Q: The target is a DUF192 domain-containing protein from Alkalicoccus.

Target sequence: MEQLPIRLADTFGSRFKGLMFVPEVTEALWITPCNSIHMFFMRTSIDVLFLDASQQIIAVKEEVKPWRLILPVKHAKSVVELPPGFVERNGVSPGSRVSIQKGFLHVDEA

Starting binder: DDEEFFEEAERALDRLLEEIDRGDADAVREALRRLEAVGRGRSRSQRRKLAAIIRTLREEARDAAITDEVRDQVEEILSASQ

A: All structures and binding effects discussed here come from computation rather than laboratory measurement.

Q: Round 1 mutates Phe6 to Leu in the binder's first helix, where the ring touches target Phe21, Phe41 and Arg43. What happens?

A: The mutation is predicted to be harmless, and the starting design remains the running best. Leucine reaches only Phe41, so the ring's other contacts appear dispensable.

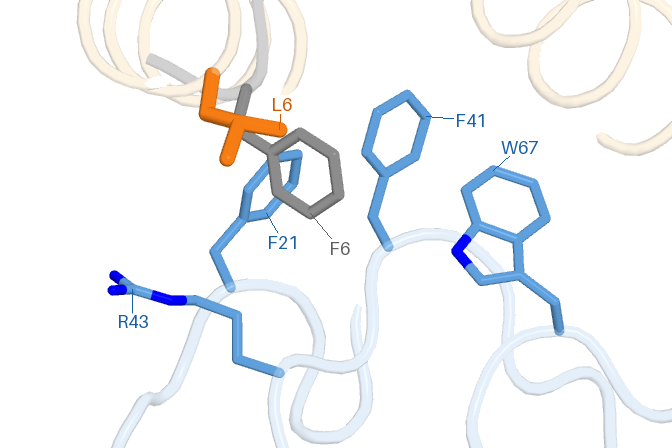
Phe6 to Leu near target Phe21, Phe41 and Arg43, with the old side chain gray, the new one orange and target residues blue. These views use one predicted model apiece and draw its polar contacts as dashes; the text goes by what most predictions agree on, which may be fewer bonds.

Q: Round 2 changes the same binder residue, Phe6, to Glu. How does a charge fare there?

A: It too is predicted to be harmless, and is not kept. Glutamate still touches target Phe41, while binder Glu3 loses its salt bridge to target Arg43. Neither the ring nor that bridge seems essential.

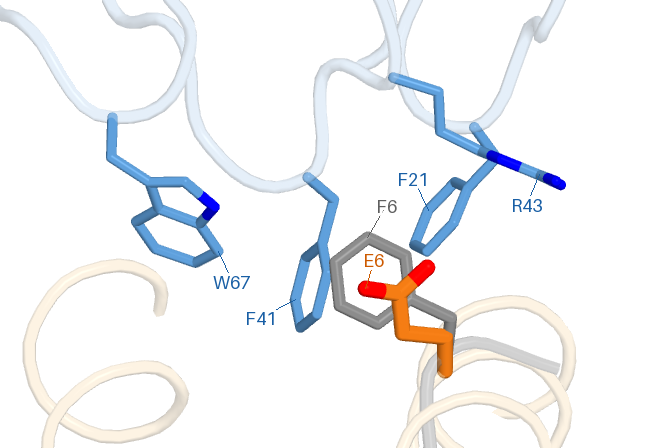
Phe6 to Glu beside target Phe21, Phe41, Arg43 and Trp67.

Q: Round 3 takes binder Asp14, a first-helix residue salt-bridged to target Lys17, to His. What follows?

A: The prediction is that this is harmful. Histidine only grazes Lys17, and binder Glu10 loses its bridge to that lysine too. A mostly neutral ring probably cannot hold the positive side chain as a carboxylate does.

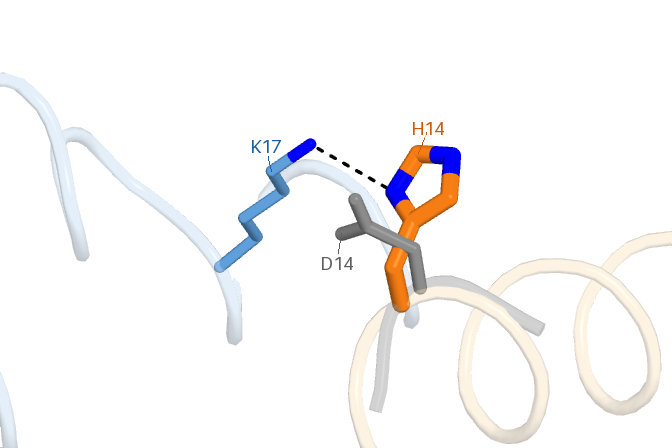
Asp14 to His next to target Lys17.

Q: Round 4 pairs binder Glu3 to Trp with Leu57 to Phe. Glu3 bridges to target Arg43, and Leu57, in the third helix, lies against target Phe12 and Phe16. How do they do?

A: Together they are predicted to be harmful. Phe57 keeps both aromatic partners, but Trp3 finds no lasting contact and binder Phe6 leaves target Phe21. The tryptophan looks the likelier cause, though this round cannot separate them.

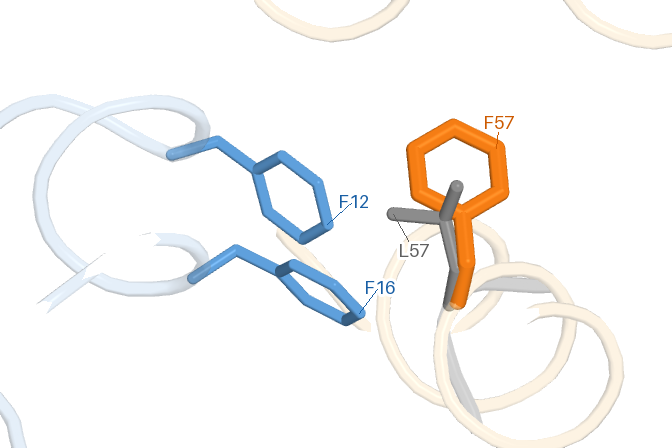
Leu57 to Phe with target Phe12 and Phe16.

Q: In round 5, binder Leu17 goes to Pro and Lys49 to Arg. The leucine sits against target Gly13, Phe16 and Lys17, and the lysine against target Trp67. What is the result?

A: The pair is predicted to be very harmful. Arg49 still meets Trp67, but Pro17 loses Phe16, and binder Asp21 loses its hydrogen bond to the backbone of target Phe12. Proline lacks the amide hydrogen a helix needs, so it plausibly distorts the first helix.

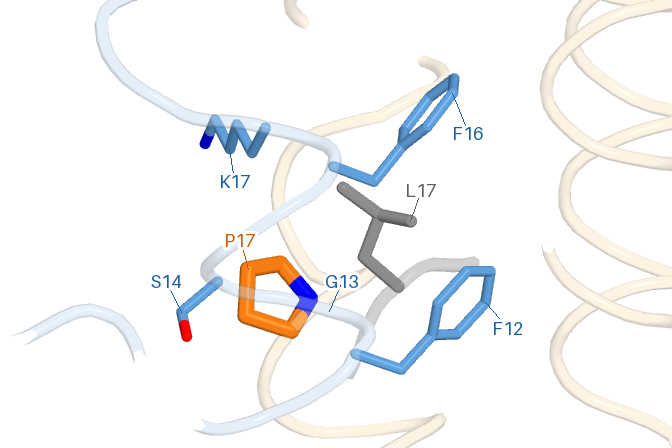
Leu17 to Pro among target Phe12, Gly13, Phe16 and Lys17.

Q: Round 6 mutates Val74 to Ile in the binder's fourth helix, where valine touches target Leu8 and Asp10. What does that do?

A: It is predicted to be harmless and is not adopted. Isoleucine has no consistent target partner, which suggests the valine's contacts contribute little.

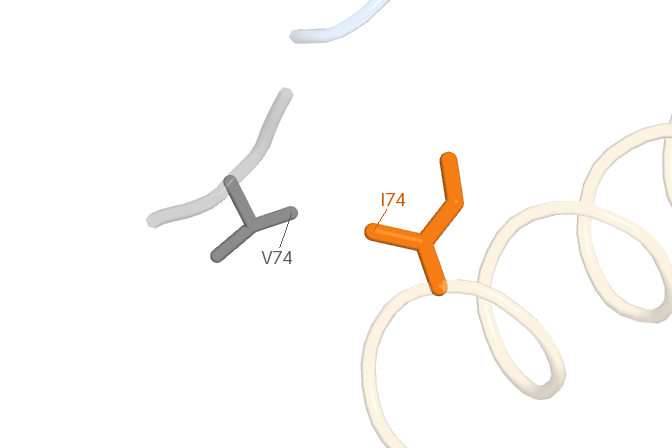
Val74 to Ile, with the old binder overlaid on the new pose and no target residue near enough to draw.

Q: Round 7 changes Ser81 to Trp in the binder's tail. The serine touches target Ile100 and hydrogen-bonds to its backbone. How does it turn out?

A: This one is predicted to be harmful. Tryptophan makes no stable contact, and the hydrogen bond disappears. A small polar side chain probably fits better against this strand.

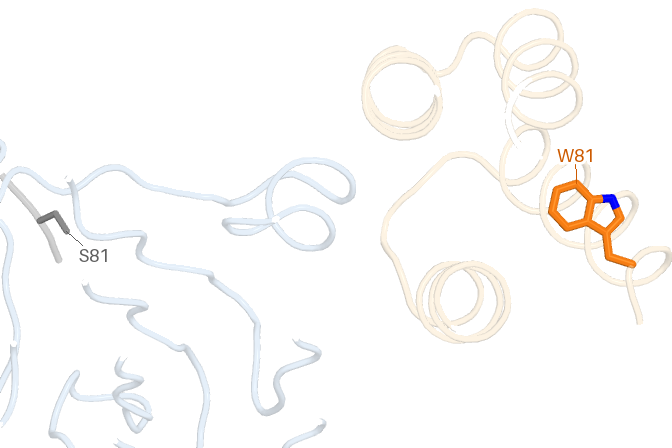
Ser81 to Trp, with the old binder overlaid on the new pose and no target residue in drawing range.

Q: Round 8 combines binder Phe6 to Glu with Asp21 to Trp. Phe6 touches target Phe21, Phe41 and Arg43, while Asp21 hydrogen-bonds to target Thr11 and the backbone of Phe12 and Gly13. What happens?

A: The combination is predicted to be very harmful. Glu6 bridges to Arg43, but Trp21 loses hold of the target and the binder shifts. Since Glu6 alone is tolerated, suspicion falls on Trp21. Aspartate probably caps the start of a target helix by accepting hydrogen bonds from its exposed amides, which tryptophan cannot do.

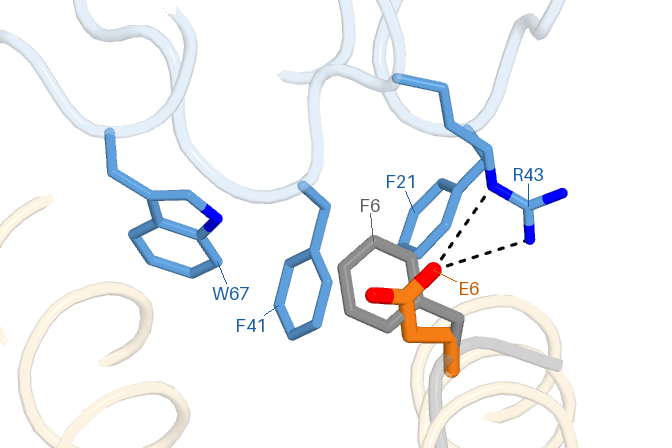
Phe6 to Glu near target Phe21, Phe41 and Arg43.

Q: Round 9 brings binder Glu10 to His and Glu76 to Met. Glu10 bridges to target Lys17 and touches Phe21, whereas Glu76, in the fourth helix, has no regular partner. What is the outcome?

A: These are predicted to be harmless, and neither is carried forward. His10 keeps Phe21 without the salt bridge, and Met76 stays off the target. That bridge seems expendable, perhaps because binder Asp14 also pairs with Lys17.

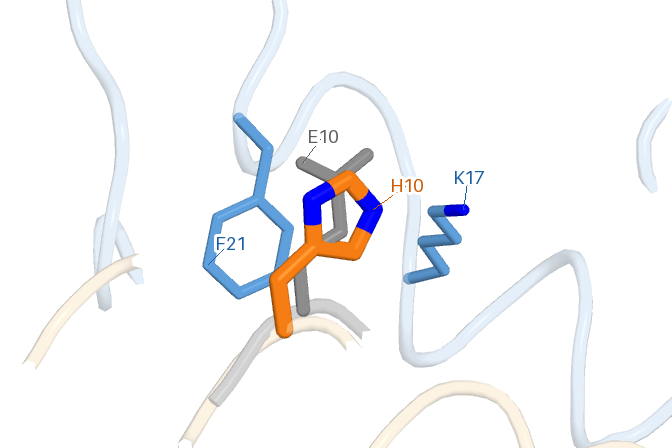
Glu10 to His beside target Lys17 and Phe21.

Q: Round 10 mutates binder Glu10, the partner of target Lys17 and Phe21, to Val, and Ala61, which touches target Phe12 from the third helix, to Ser. How do they fare?

A: They are predicted to be very harmful. Ser61 stays on Phe12, while Val10 touches Phe21 and now target Phe41. The binder shifts, and its Glu3, Phe5 and Phe6 each lose a partner. Either mutation could be responsible.

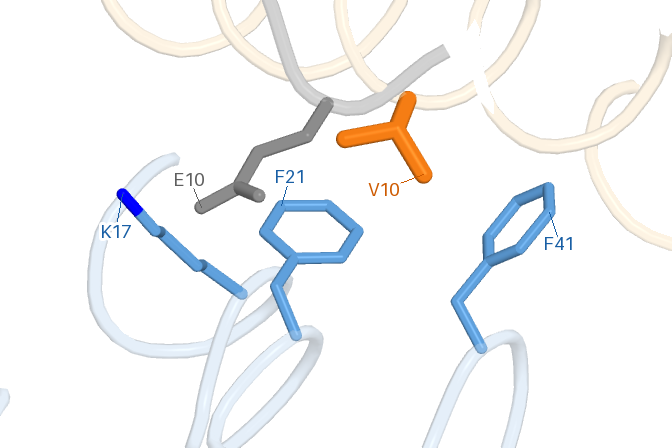
Glu10 to Val with target Lys17, Phe21 and Phe41.

Q: Round 11 has binder Glu10 to Val with Glu76 to Met, again replacing the partner of target Lys17 and Phe21 and a residue off the interface. What then?

A: This pairing is also predicted to be very harmful. Val10 again reaches target Phe41, and the same early-helix contacts vanish. Only valine in place of histidine distinguishes this from round 9, which implicates Val10. Its branched, nonpolar side chain may reseat the helix unfavorably.

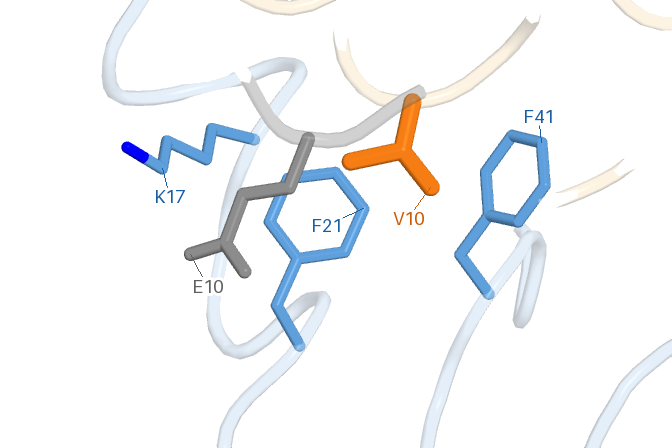
Glu10 to Val near target Lys17, Phe21 and Phe41.

Q: Round 12 joins binder Leu57 to Phe with Ile66 to Leu. Leu57 rests on target Phe12 and Phe16, and Ile66 is a loop residue with no consistent target contact. What do they give?

A: They are predicted to be helpful, and both enter the running best. Phe57 keeps both partners and Leu66 has none. Binder Leu13, Glu69 and Gln73 gain target Phe16, Pro33 and Lys77, respectively. A ring may fill the aromatic patch better, but credit cannot be assigned, especially since Phe57 also appears in round 4.

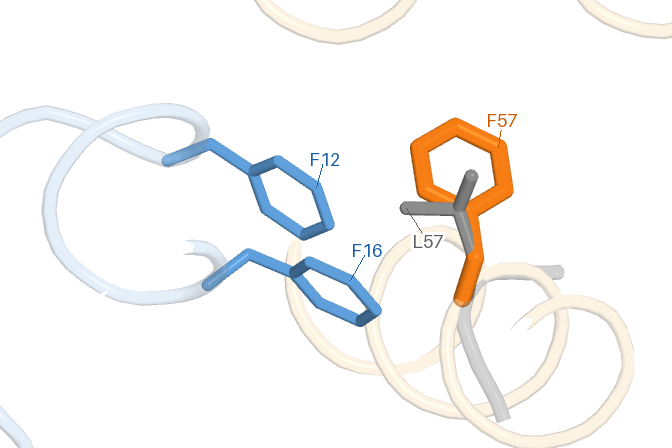
Leu57 to Phe against target Phe12 and Phe16.

Q: Round 13 changes binder Glu3 to Val and Glu10 to Lys. These glutamates bridge to target Arg43 and Lys17, respectively. What is the effect?

A: The double mutation is predicted to be harmful. Val3 has no lasting partner, and Lys10, though touching target Phe21, puts a positive charge near Lys17. Repulsion is a reasonable explanation, but Val3 may contribute.

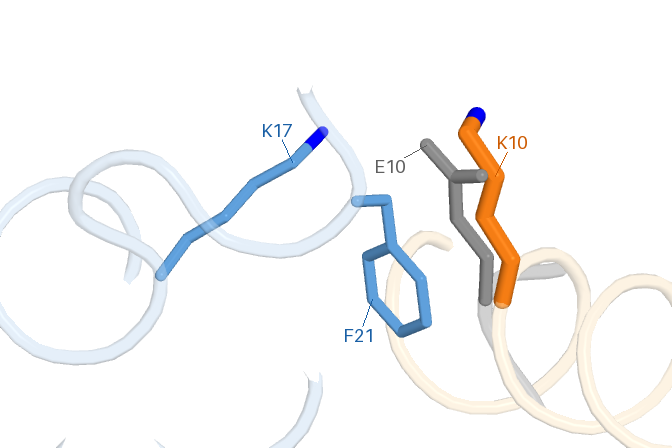
Glu10 to Lys beside target Lys17 and Phe21.

Q: Round 14 takes binder Lys49 to Met and Val70 to Ala. Lys49 lies on target Trp67, and Val70 now touches target Asp10 and Pro33. How does that go?

A: The predicted effect is harmful. Met49 retains Trp67, but Ala70 loses both partners and binder Val74 leaves target Leu8. Alanine may be too short to seat the fourth helix, though losing the lysine could also matter.

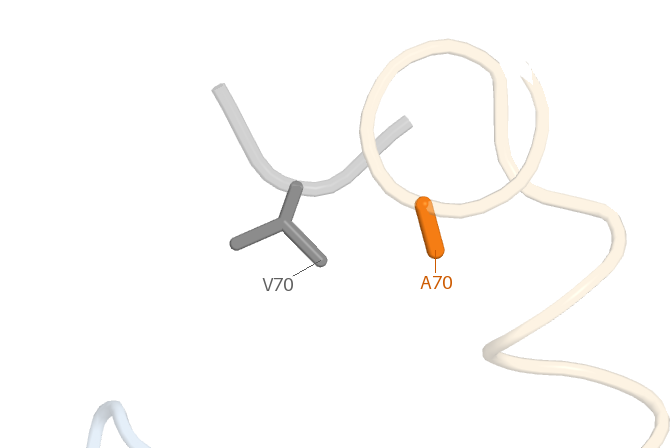
Val70 to Ala, with the old binder overlaid on the new pose and no target residue close enough to show.

Q: Round 15 mutates binder Asp21 to Tyr and Ser81 to Gly. The aspartate hydrogen-bonds to target Thr11, Phe12 and Gly13, and the serine to target Ile100. What results?

A: The two are predicted to be very harmful. Neither replacement holds the target, and the binder moves. Both remove hydrogen bonds that earlier rounds suggest are valuable, so both may contribute.

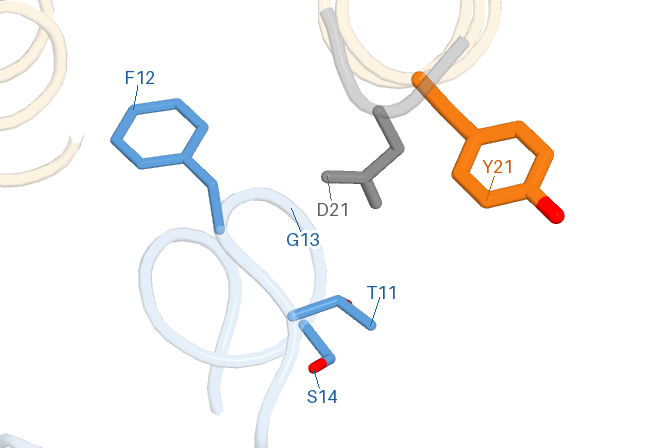
Asp21 to Tyr by target Thr11, Phe12, Gly13 and Ser14.

Q: Round 16 changes Ile53 to Leu in the binder's third helix, amid target Phe16, Met20, Phe40 and Phe41. What happens?

A: Leucine is predicted to be helpful and joins the running best. It keeps the same partners, while binder Leu17 gains target Phe12 and binder Thr56 trades Phe16 for Phe40. The contacts alone do not explain the gain, but leucine's different branching may fit this hollow better, and it favors helices.

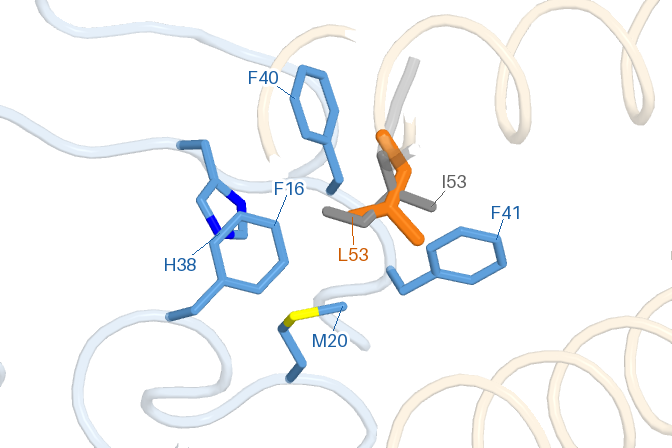
Ile53 to Leu among target Phe16, Met20, Phe40 and Phe41.

Q: Round 17 pairs binder Asp21 to Asn with Leu53 to Met. Asp21 currently bonds to target Thr11 and the Gly13 backbone, and Leu53 touches target Phe16, Met20, Phe40 and Phe41. How do they do?

A: They are predicted to be very harmful. The binder cannot be placed reliably, so its contacts are unknown. Losing the charge may weaken the helix cap, or flexible methionine may fit poorly.

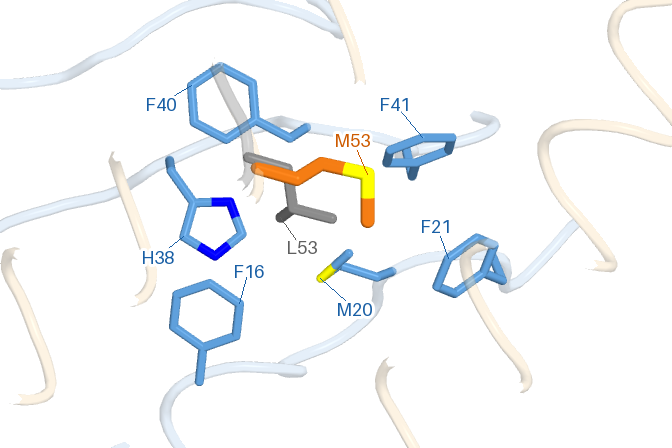
Leu53 to Met, overlaid on the earlier pose, near target Phe16, Met20, Phe40 and Phe41.

Q: Round 18 brings binder Ala9 to Val and Glu60 to Trp. Ala9 touches target Phe21 and Phe41, and Glu60, in the third helix, touches target Phe12 and Phe16. What follows?

A: This pair is predicted to be helpful, and both go into the running best. Each keeps its partners, and Trp60 adds target His38. Both probably bury more nonpolar surface against aromatic rings, though their shares are unknown.

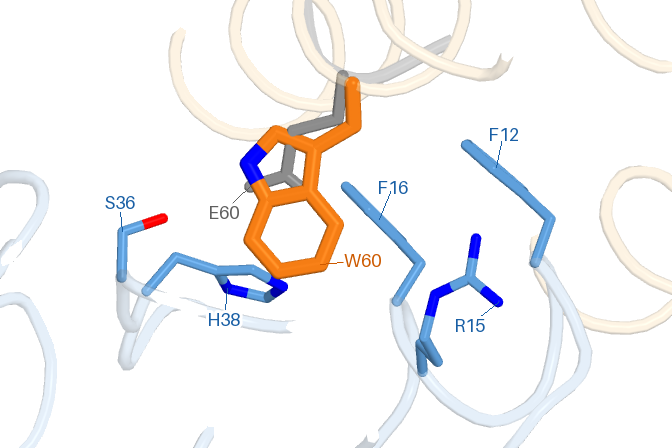
Glu60 to Trp with target Phe12, Phe16 and His38.

Q: Round 19 mutates binder Phe6 to Trp and Ala52 to Lys. Phe6 now touches target Phe21, Phe41, Arg43 and Trp67, and Ala52 touches target Phe40. What is the outcome?

A: They are predicted to be harmless, and the running best stands. Trp6 adds target Met42, and Lys52 keeps Phe40. The extra contact brings no evident benefit, consistent with a tolerant position 6.

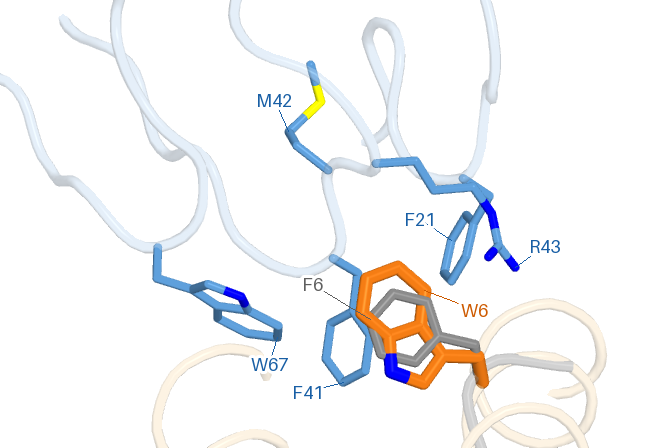
Phe6 to Trp among target Phe21, Phe41, Met42, Arg43 and Trp67.

Q: Which design is best overall?

A: The one from round 18, carrying Ala9 to Val, Ile53 to Leu, Leu57 to Phe, Glu60 to Trp and Ile66 to Leu. It is predicted to be far better than the start, with a confidently modelled interface.

Final binder: DDEEFFEEVERALDRLLEEIDRGDADAVREALRRLEAVGRGRSRSQRRKLAALIRTFREWARDAALTDEVRDQVEEILSASQ

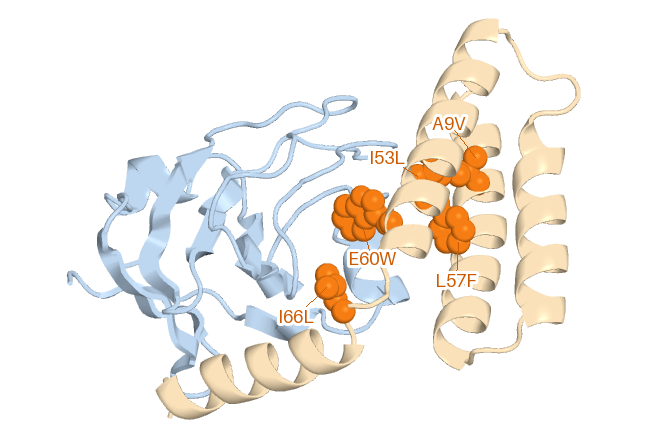
The final complex, with the target pale blue, the binder pale orange and side chains that differ from the start as orange spheres.

Q: What does this target want from a binder?

A: The predictions favor nonpolar side chains over the target's Phe12, Phe16, Met20, Phe21, Phe40 and Phe41. Binder Leu13, Leu17 and Leu53 cover much of that surface, along with Val9, Phe57 and Trp60, whose benefits appear only in paired mutations.

Around this patch, they favor binder Asp21 at the start of the target helix, Asp14 opposite target Lys17, and a small hydrogen-bonding Ser81 beside target Ile100. Binder Val70 may be worth keeping, while positions 6 and 74 tolerate the changes tried.

They disfavor valine at binder position 10, tryptophan at 81 and, less certainly, lysine at 10, proline within the first helix and any of the tested replacements for Asp21.